# Designing a minibinder against a PIN domain nuclease

Our target is a PIN domain nuclease from Sulfolobaceae.

Target sequence: MSHSSGFLFDASALYSLMDYVDRVDFKKSYVLTLTFYEVGNAIWKSHYLHKKIKDPVALANLFRRLMRKFNVVDNPPLDGVMKVAVERGLTYYDASYAYVAGSFGLTLISRDRDLIEKAGATSLEDFVKTHLT

Starting binder: DDDDDDDDDEDIAKLLRALLKILKEDGVSDRLWDRAVEIADRIISNSDIDKRVAAIQELADIVFDSDMSDQSTLKLLRILYRILMKLNKR

In silico complex, binder last:
């Protein structure tokens, strides 16, 4: 018997999810504390390096409000994450997502090729087609 | 010459009307409704960009402080995001 455990979003998926956010079951949606830092850095880059947005504080405010509706998973164990990183050839940060997805029985949602190929993540596009249409 | 900016302003007005409709239908207080209308008018009247962005954050405060369903709150968050992204275009 299957039981829906939910979905873990990395920063790449979450950044694109805003266009669909009203269709997401936030009670079954998860992010990491790491995800806040990664989204913050993506907004910073978009403002300072790519010059694509003028108001990074306002955008960060909206993402903060969204992410706090999700279930937030705190730091996973350092040695458990490192074991996943070594076994799957992932960076430590990517391995944190893979570790938590496995430990909580969550489907990892990402736009990152490495997570899709090495950690069994579902692409955001497939997630939208399967779960949000 | 500035046709893209005009199209964005029309889209912003449509998004604000959709936002106000959801707020009214979901029963925010008359006081918060009146304030949301005033904020929306400031965004539409094309004041300076910094003031328009500050107004979006005021709307976010109303949305997230109100006693609406989580689904309605997220629908309004999506609208605010779309408005902000249109104001951020260069």
């Amino acid at each position: 018997m299957s039981h829906s455990s939910g979905f873990l979003f990395d920063a790449s998926a979450l950044y694109s999810l805003m266009d669909y956010v009203d269709r997401v079951d936030f009670k079954k949606s998860y992010v990491l504390t790491l995800t806040f830092y990664e989204v913050g850095n993506a907004i910073w880059k978009s403002h300072y390096l790519h010059k694509k947005i003028k108001d990074p504080v306002a955008l960060a405010n909206l993402f903060r409000r969204l992410m706090r509706k999700f279930n937030v998973v705190d730091n996973p164990p350092l040695d458990g994450v490192m074991k996943v990183a070594v076994e799957r050839g992932l960076t430590y940060y990517d391995a944190s997502y893979a570790y938590v997805a496995g430990s909580f029985g969550l489907t990892l949602i990402s736009r990152d090729r490495d997570l899709i190929e090495k950690a069994g993540a579902t692409s955001l596009e497939d997630f939208v087609k399967t779960h949000l249409t | 010459d500035d046709d893209d900016d005009d199209d964005d302003d029309e889209d912003i007005a449509k998004l604000l009307r959709a936002l106000l409709k959801i707020l009214k239908e979901d029963g925010v207080s008359d006081r918060l409704w009146d304030r949301a209308v005033e904020i929306a008018d400031r965004i539409i009247s094309n004041s300076d960009i910094d003031k328009r962005v500050a107004a979006i954050q005021e709307l976010a405060d109303i949305v997230f402080d109100s006693d609406m369903s989580d689904q309605s709150t997220l629908k309004l968050l999506r609208i605010l995001y779309r408005i902000l992204m249109k104001l951020n275009k260069r």

Every structure and effect we discuss is a model's prediction, unverified by measurement.

## 1. Positions 60 and 84

Against the starting binder, our first parent, the Ala60Leu/Leu84Met mutant ties on predicted affinity. In the binder's third helix, position 60 trades the target's Arg65 for its Asn61 and Leu62. In the fourth, methionine covers the same target residues as leucine did: Ala58, Leu59 and Leu62. One greasy side chain seems to stand in for another, and we keep the parent.

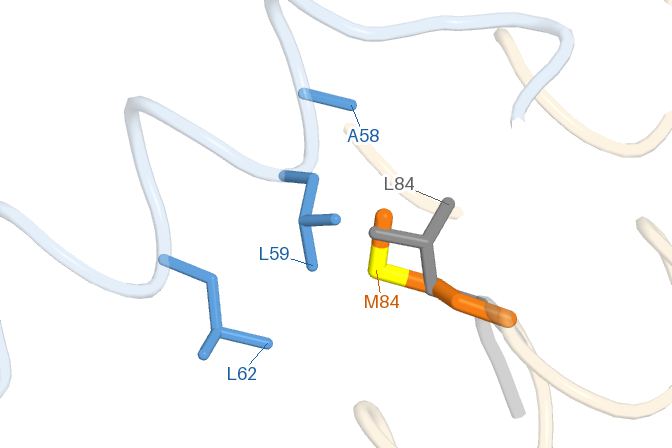
Leu84Met beside target Ala58, Leu59 and Leu62, with the old side chain gray, the new one orange and the target's residues blue. The close-ups each come from a single predicted structure, whose polar contacts are dashed; some don't hold up in repeat predictions, and the text doesn't count them.

## 2. Positions 80, 84 and 85

If the binder takes on Leu80Ile/Leu84Lys/Met85Leu, its engagement with the target will likely be severely impaired. The model cannot place this mutant reliably. In the parent, Leu80 grazes target Leu62, and Met85 rests on target Ile53 and Leu59. Those swaps are mild, so I suspect Lys84, which brings a charge to a hydrophobic patch.

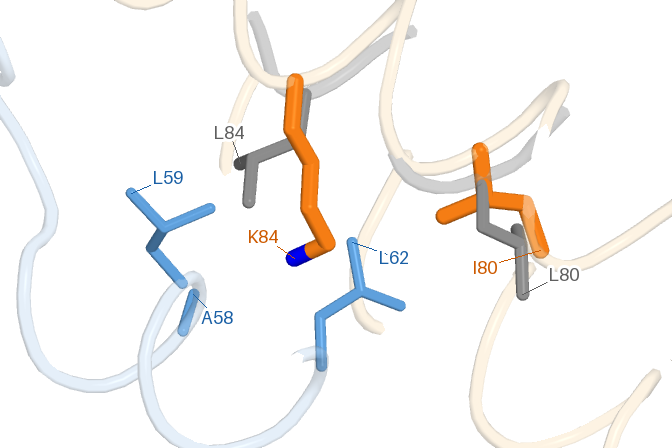
Leu84Lys and Leu80Ile with target Ala58, Leu59 and Leu62.

## 3. Positions 50, 81 and 88

Here we model Asp50Asn/Tyr81Val/Asn88Asp, and it appears to weaken binding greatly. No dependable pose emerges. Asn50 would remove a charge near target Asp55, but Asp88 adds one, where asparagine had hydrogen-bonded to the backbone of target Lys54 and Asp55. Valine is also probably too short to replace Tyr81 against target Met18 and Leu59.

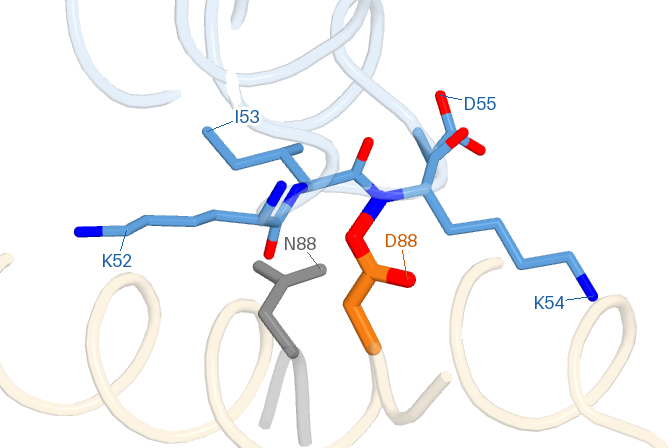
Asn88Asp with target Lys52, Ile53, Lys54 and Asp55.

## 4. Positions 61 and 81

Against the parent, Asp61His/Tyr81Arg loses heavily on predicted affinity. Again the pose is uncertain, so we reason from the parent. Histidine cannot reproduce Asp61's salt bridge with target Arg65, and arginine puts a charge where Tyr81 met hydrophobic side chains. Either could be costly.

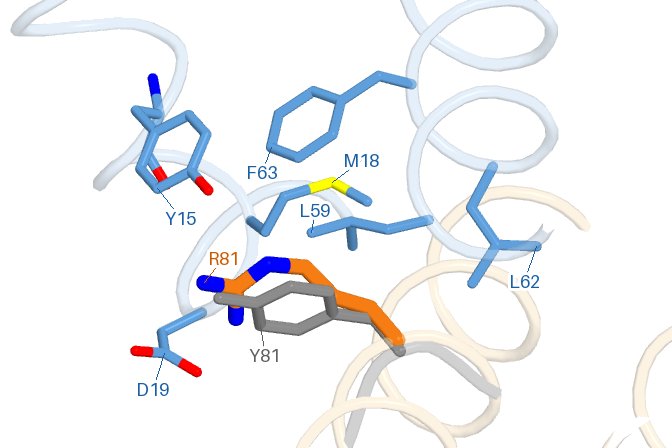
Tyr81Arg, laid onto the parent's pose, with target Met18, Leu59 and Leu62.

## 5. Positions 64 and 77

With Phe64Leu/Leu77Ile, the binder's engagement will likely be enhanced. Leu64 still lies against target Arg65 and adds a hydrogen bond to it involving the backbone. Position 77, in the fourth helix, keeps target Leu66 but exchanges Met18 and Leu62 for Arg65.

Now look beyond the changes. Binder Asp65 gains a salt bridge with target Arg65, binder Asp61 a hydrogen bond to target Asn61, and binder Gln71 one to the backbone of target Asp22. Perhaps the new shapes let the helices settle better, though we cannot credit either change alone. This mutant becomes the parent.

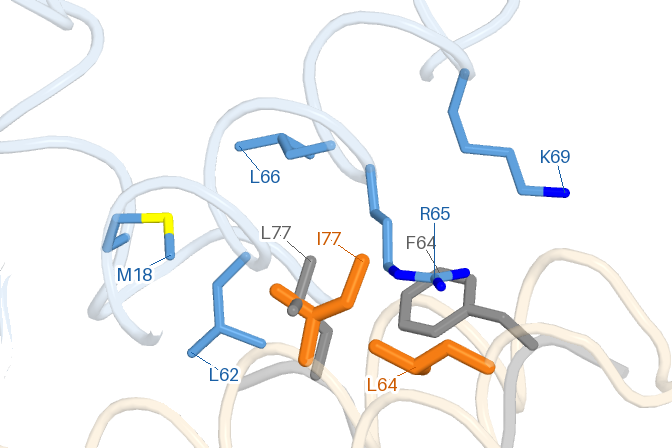
Leu77Ile and Phe64Leu with target Met18, Leu62, Arg65 and Leu66.

## 6. Positions 65 and 77

Next we model Asp65Asn/Ile77Phe, which appears to impair binding sharply. Neutral Asn65 gives up the salt bridge with target Arg65. Phe77 touches the same target residues as isoleucine, but its bulk may disturb the fit: binder Asp61, Asp70 and Leu80 each lose a contact, although others appear elsewhere.

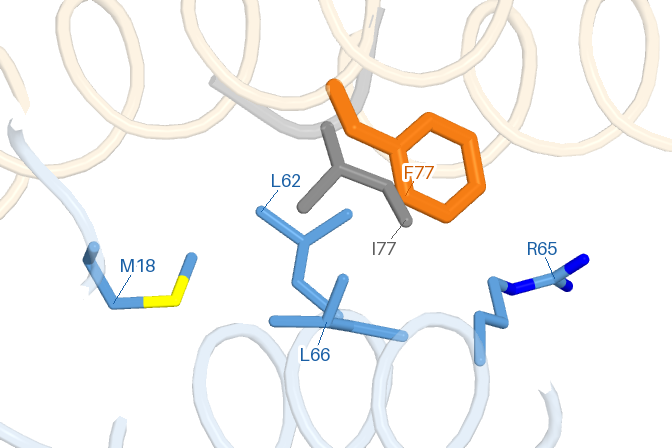
Ile77Phe with target Met18, Leu62, Arg65 and Leu66.

## 7. Positions 65 and 70

The Asp65Leu/Asp70Lys mutant falls far behind the parent on predicted affinity. It has no trustworthy pose, but consider the charges. The binder's two aspartates paired with target Arg65 and Lys69. Both pairings are now impossible, and Lys70 would plausibly repel its former partner.

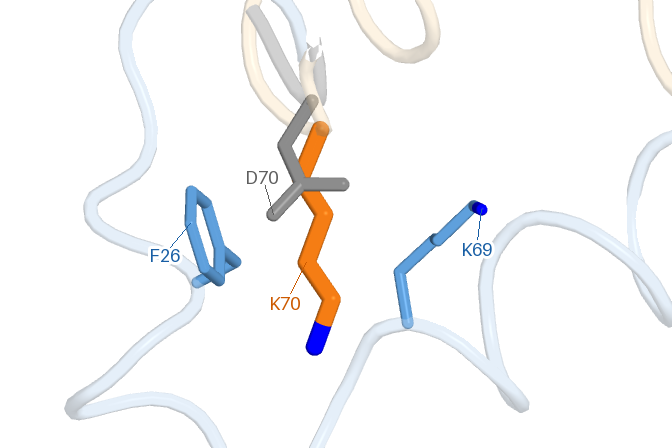
Asp70Lys with target Phe26 and Lys69.

## 8. Positions 74 and 88

If we introduce Leu74Tyr/Asn88His, engagement will likely be much poorer. Yet both new residues touch more of the target. Tyr74 adds Asp22 and Lys69 to leucine's contact with Phe26, and His88 spreads over Ile53, Lys54 and Asp55. Meanwhile, binder Asp70, Thr73 and Ile77 lose packing, so the larger rings may be displacing useful neighbors.

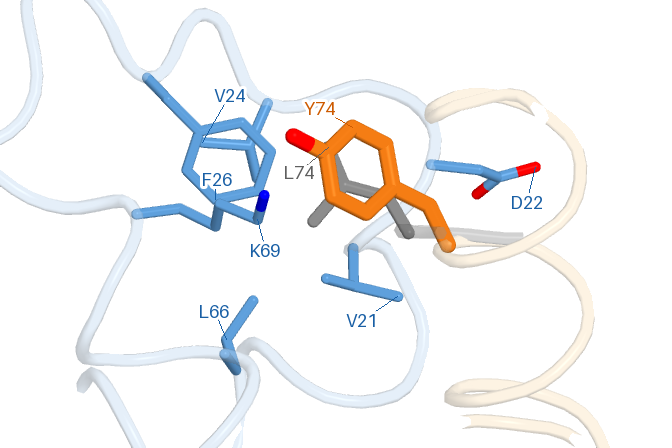
Leu74Tyr with target Asp22, Phe26 and Lys69.

## 9. Positions 70, 80 and 82

In the model, Asp70Thr/Leu80Ala/Arg82Glu appears to reduce binding drastically. Thr70 lets go of target Phe26 and Lys69. Ala80 still reaches target Leu62, with less surface to offer. Glu82 loses arginine's salt bridge with target Asp19 and might repel that acid instead.

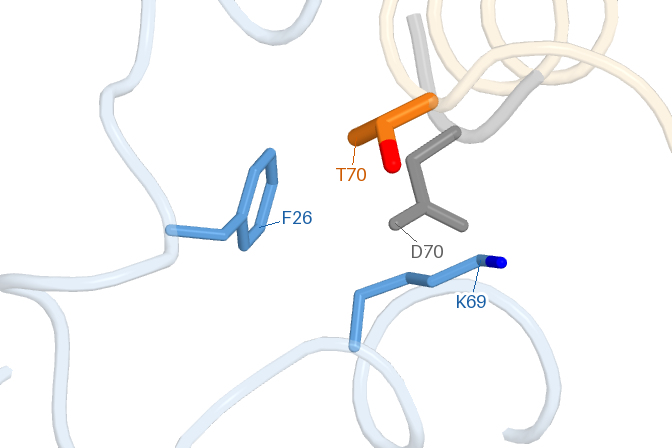
Asp70Thr with target Phe26 and Lys69.

## 10. Positions 70, 74 and 77

Against the parent, Asp70Asn/Leu74Phe/Ile77Lys loses by a wide margin on predicted affinity. Without a credible pose, we have only suspects. Asn70 lacks the charge to pair with target Lys69, Phe74 adds bulk beside target Phe26, and Lys77 brings a positive charge toward target Arg65 and hydrophobic Leu66.

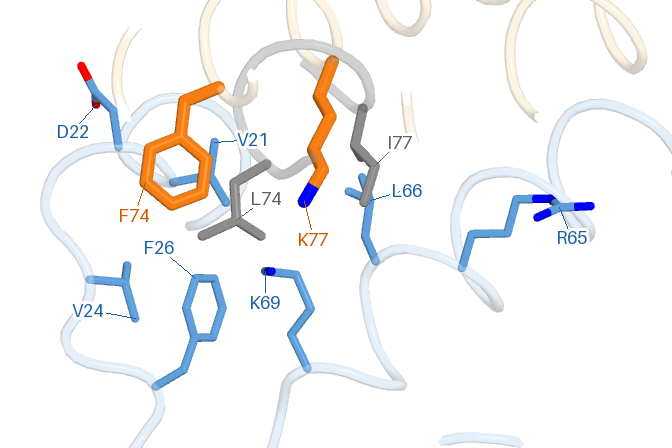
Leu74Phe and Ile77Lys with target Phe26, Arg65, Leu66 and Lys69.

## 11. Positions 65 and 74

Give the binder Asp65Trp/Leu74Met, and its engagement will likely be impaired. Flexible Met74 keeps target Phe26 and also reaches Val21, Leu66 and Lys69. But Trp65 only brushes target Arg65, and the salt bridges to that arginine from binder positions 61 and 65 both vanish. The extra packing apparently cannot compensate.

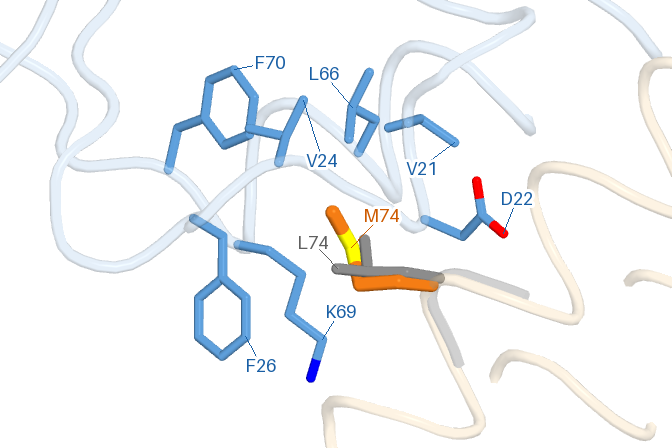
Leu74Met with target Val21, Phe26, Leu66 and Lys69.

## 12. Positions 57, 77 and 87

This time we model Gln57Pro/Ile77Val/Leu87Met, and binding appears to suffer badly. Position 87 stays off the interface, and the shorter Val77 keeps target Leu66 but loses Arg65. Pro57 only skims target Ala58, where glutamine had packed, and proline may distort the third helix. Binder Asp65 and Asp70 also lose their salt bridges.

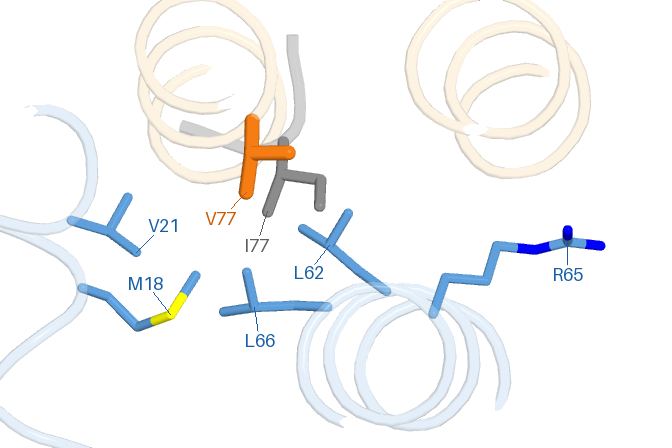
Ile77Val with target Leu62, Arg65 and Leu66.

## 13. Positions 74, 81 and 84

The Leu74Asn/Tyr81Ile/Leu84Met mutant trails the parent greatly on predicted affinity. The model finds no convincing placement. Met84 was tolerated in our first mutant, which points toward the other changes: polar Asn74 beside target Phe26, and the loss of Tyr81's ring against target Met18 and Leu59.

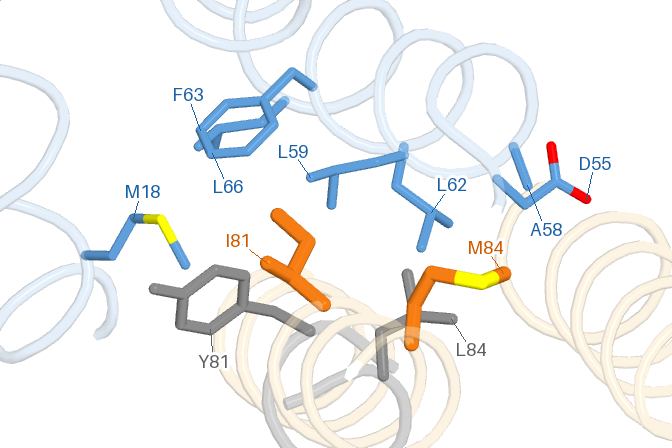
Tyr81Ile and Leu84Met with target Met18, Ala58, Leu59 and Leu62.

## 14. Positions 63, 73 and 82

If the binder takes on Val63Ala/Thr73Gln/Arg82Gln, its engagement will likely be enhanced. Thr73 simply leaned on target Lys69, whereas the longer glutamine also hydrogen-bonds to it. Gln82 replaces the salt bridge to target Asp19 with a hydrogen bond, and binder Leu74 picks up target Asp22 and Lys69. Position 63 makes no lasting contact either way. Gln73 is an attractive explanation, but it is never tested alone. We carry all three changes into the new parent.

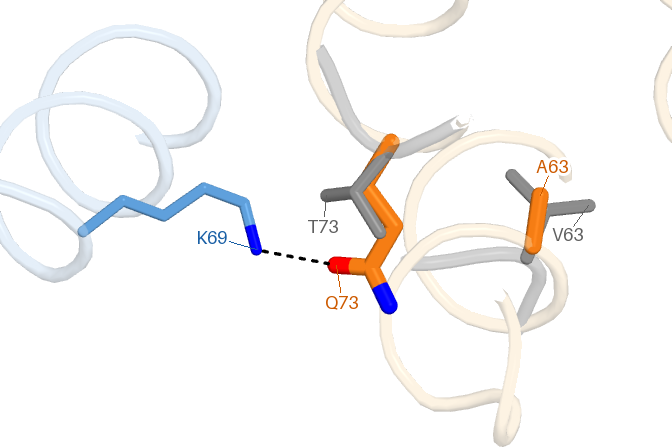
Thr73Gln and Val63Ala with target Lys69.

## 15. Positions 61, 70 and 82

We now model Asp61Tyr/Asp70Phe/Gln82Val, and it appears to weaken binding severely. The rings at 61 and 70 lie against target Arg65 and Lys69, respectively, but cannot form the aspartates' salt bridges. The hydrogen bonds to target Asn61 and Asp19 go too. Packing alone seems a poor substitute for polar partners here.

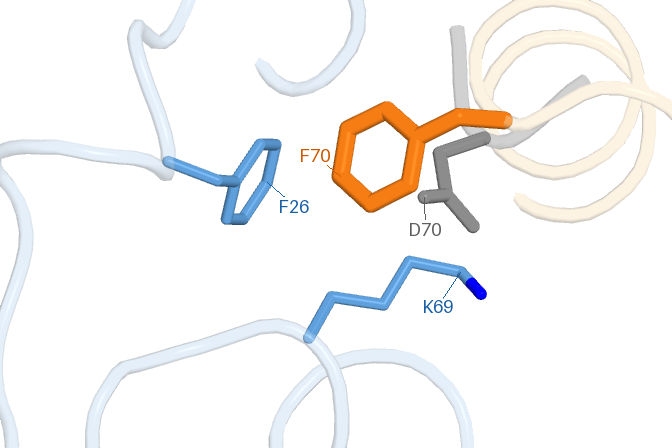
Asp70Phe with target Phe26 and Lys69.

## 16. Positions 47 and 74

Against the parent, Ser47Pro/Leu74Val loses on predicted affinity. Position 47 sits in a binder loop, with no stable target contact before or after. Val74 keeps leucine's partners and adds target Val21, but binder Asp70, Lys75 and Gln82 each lose a contact. The shorter, branched side chain may alter how the fourth helix sits.

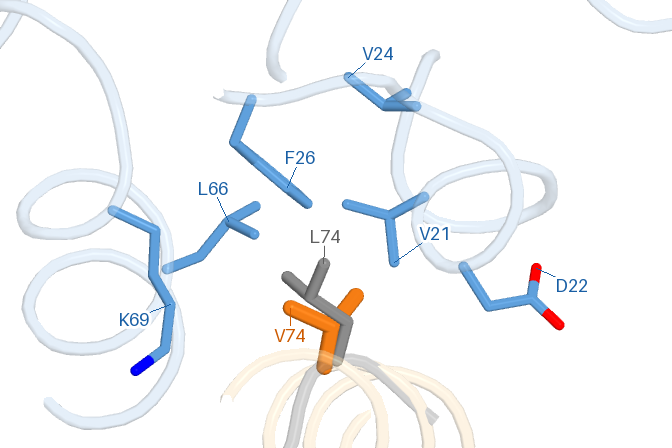
Leu74Val with target Val21, Asp22, Phe26 and Lys69.

## 17. Positions 52, 74 and 88

With Arg52Lys/Leu74Val/Asn88Asp, engagement will likely be impaired. Position 52 stays clear of the target, and Asp88 retains the hydrogen bond to the backbone of target Lys54. Val74 gains target Val21 but loses Lys69. Once more, binder Asp70 and Lys75 slip off target Phe26 and Asp22, respectively, suggesting a recurring cost of valine.

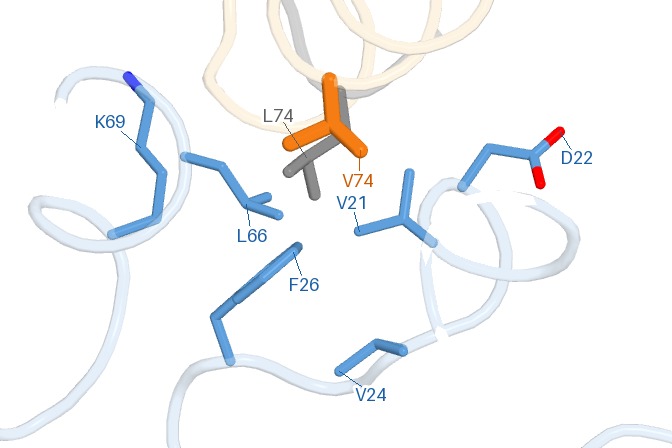
Leu74Val among target Val21, Asp22, Phe26 and Lys69.

## 18. Positions 74 and 88

Here we model just Leu74Val/Asn88Asp, and it appears to impair binding greatly. Val74 makes the same contacts as in the previous mutant, but Asp88 now lacks the hydrogen bond to target Lys54, and binder Gln82 loses its bond to target Asp19. The only sequence difference is at position 52, off the interface, so the contacts do not tell us why that matters.

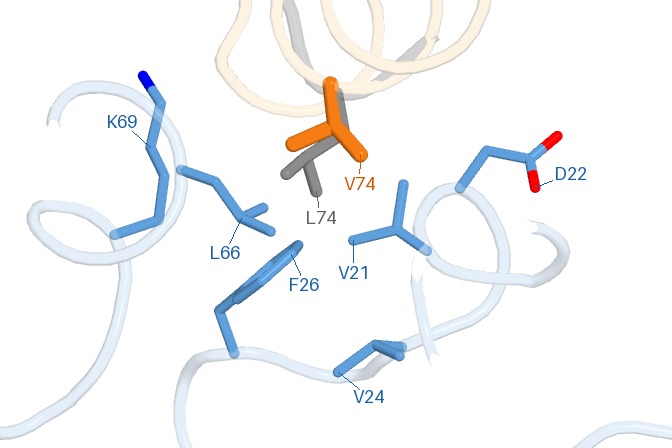
Leu74Val near target Val21, Asp22, Phe26 and Lys69.

## What this target wants

Our best design is mutant 14, carrying Val63Ala, Phe64Leu, Thr73Gln, Leu77Ile and Arg82Gln. It has a confidently modeled interface and is predicted to bind far better than the starting binder.

Final binder: DDDDDDDDDEDIAKLLRALLKILKEDGVSDRLWDRAVEIADRIISNSDIDKRVAAIQELADIALDSDMSDQSQLKLIRILYQILMKLNKR

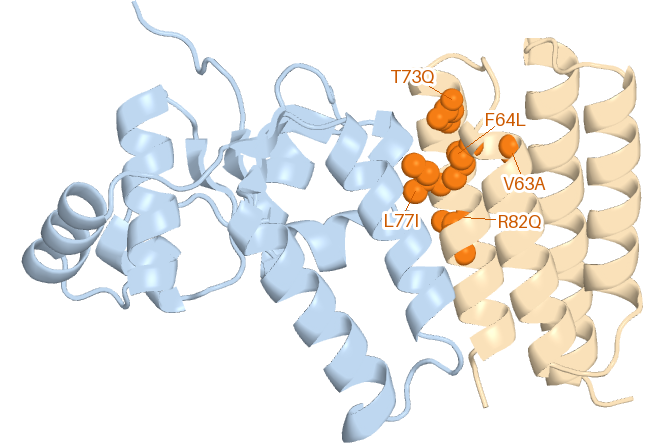
The final complex, with the target pale blue, the binder pale orange and the side chains that differ from the start as orange spheres.

Since our changes came in groups, take the lessons for single positions as inferences. The predictions favor a largely hydrophobic face on the binder's fourth helix: Leu74 against target Phe26, Ile77 against Leu66, Tyr81 against Met18 and Leu59, and Leu80, Leu84 and Met85 over the Ala58, Leu59 and Leu62 patch. Leu64, from the third helix, rests on target Arg65.

Around that core, they favor matched polar partners. Binder Asp61 and Asp65 pair with target Arg65, and binder Asp70 and Gln73 with target Lys69. Binder Arg78 meets target Asp22, binder Gln82 meets target Asp19, and binder Asn88 bonds to the backbone of target Lys54.

They disfavor removing those binder aspartates, putting charges at 77, 81 or 84, shrinking Tyr81, replacing Leu74 or Asn88, and placing proline within the third helix. Keep the salt bridges in view, because added packing repeatedly fails to make up for their loss in these models.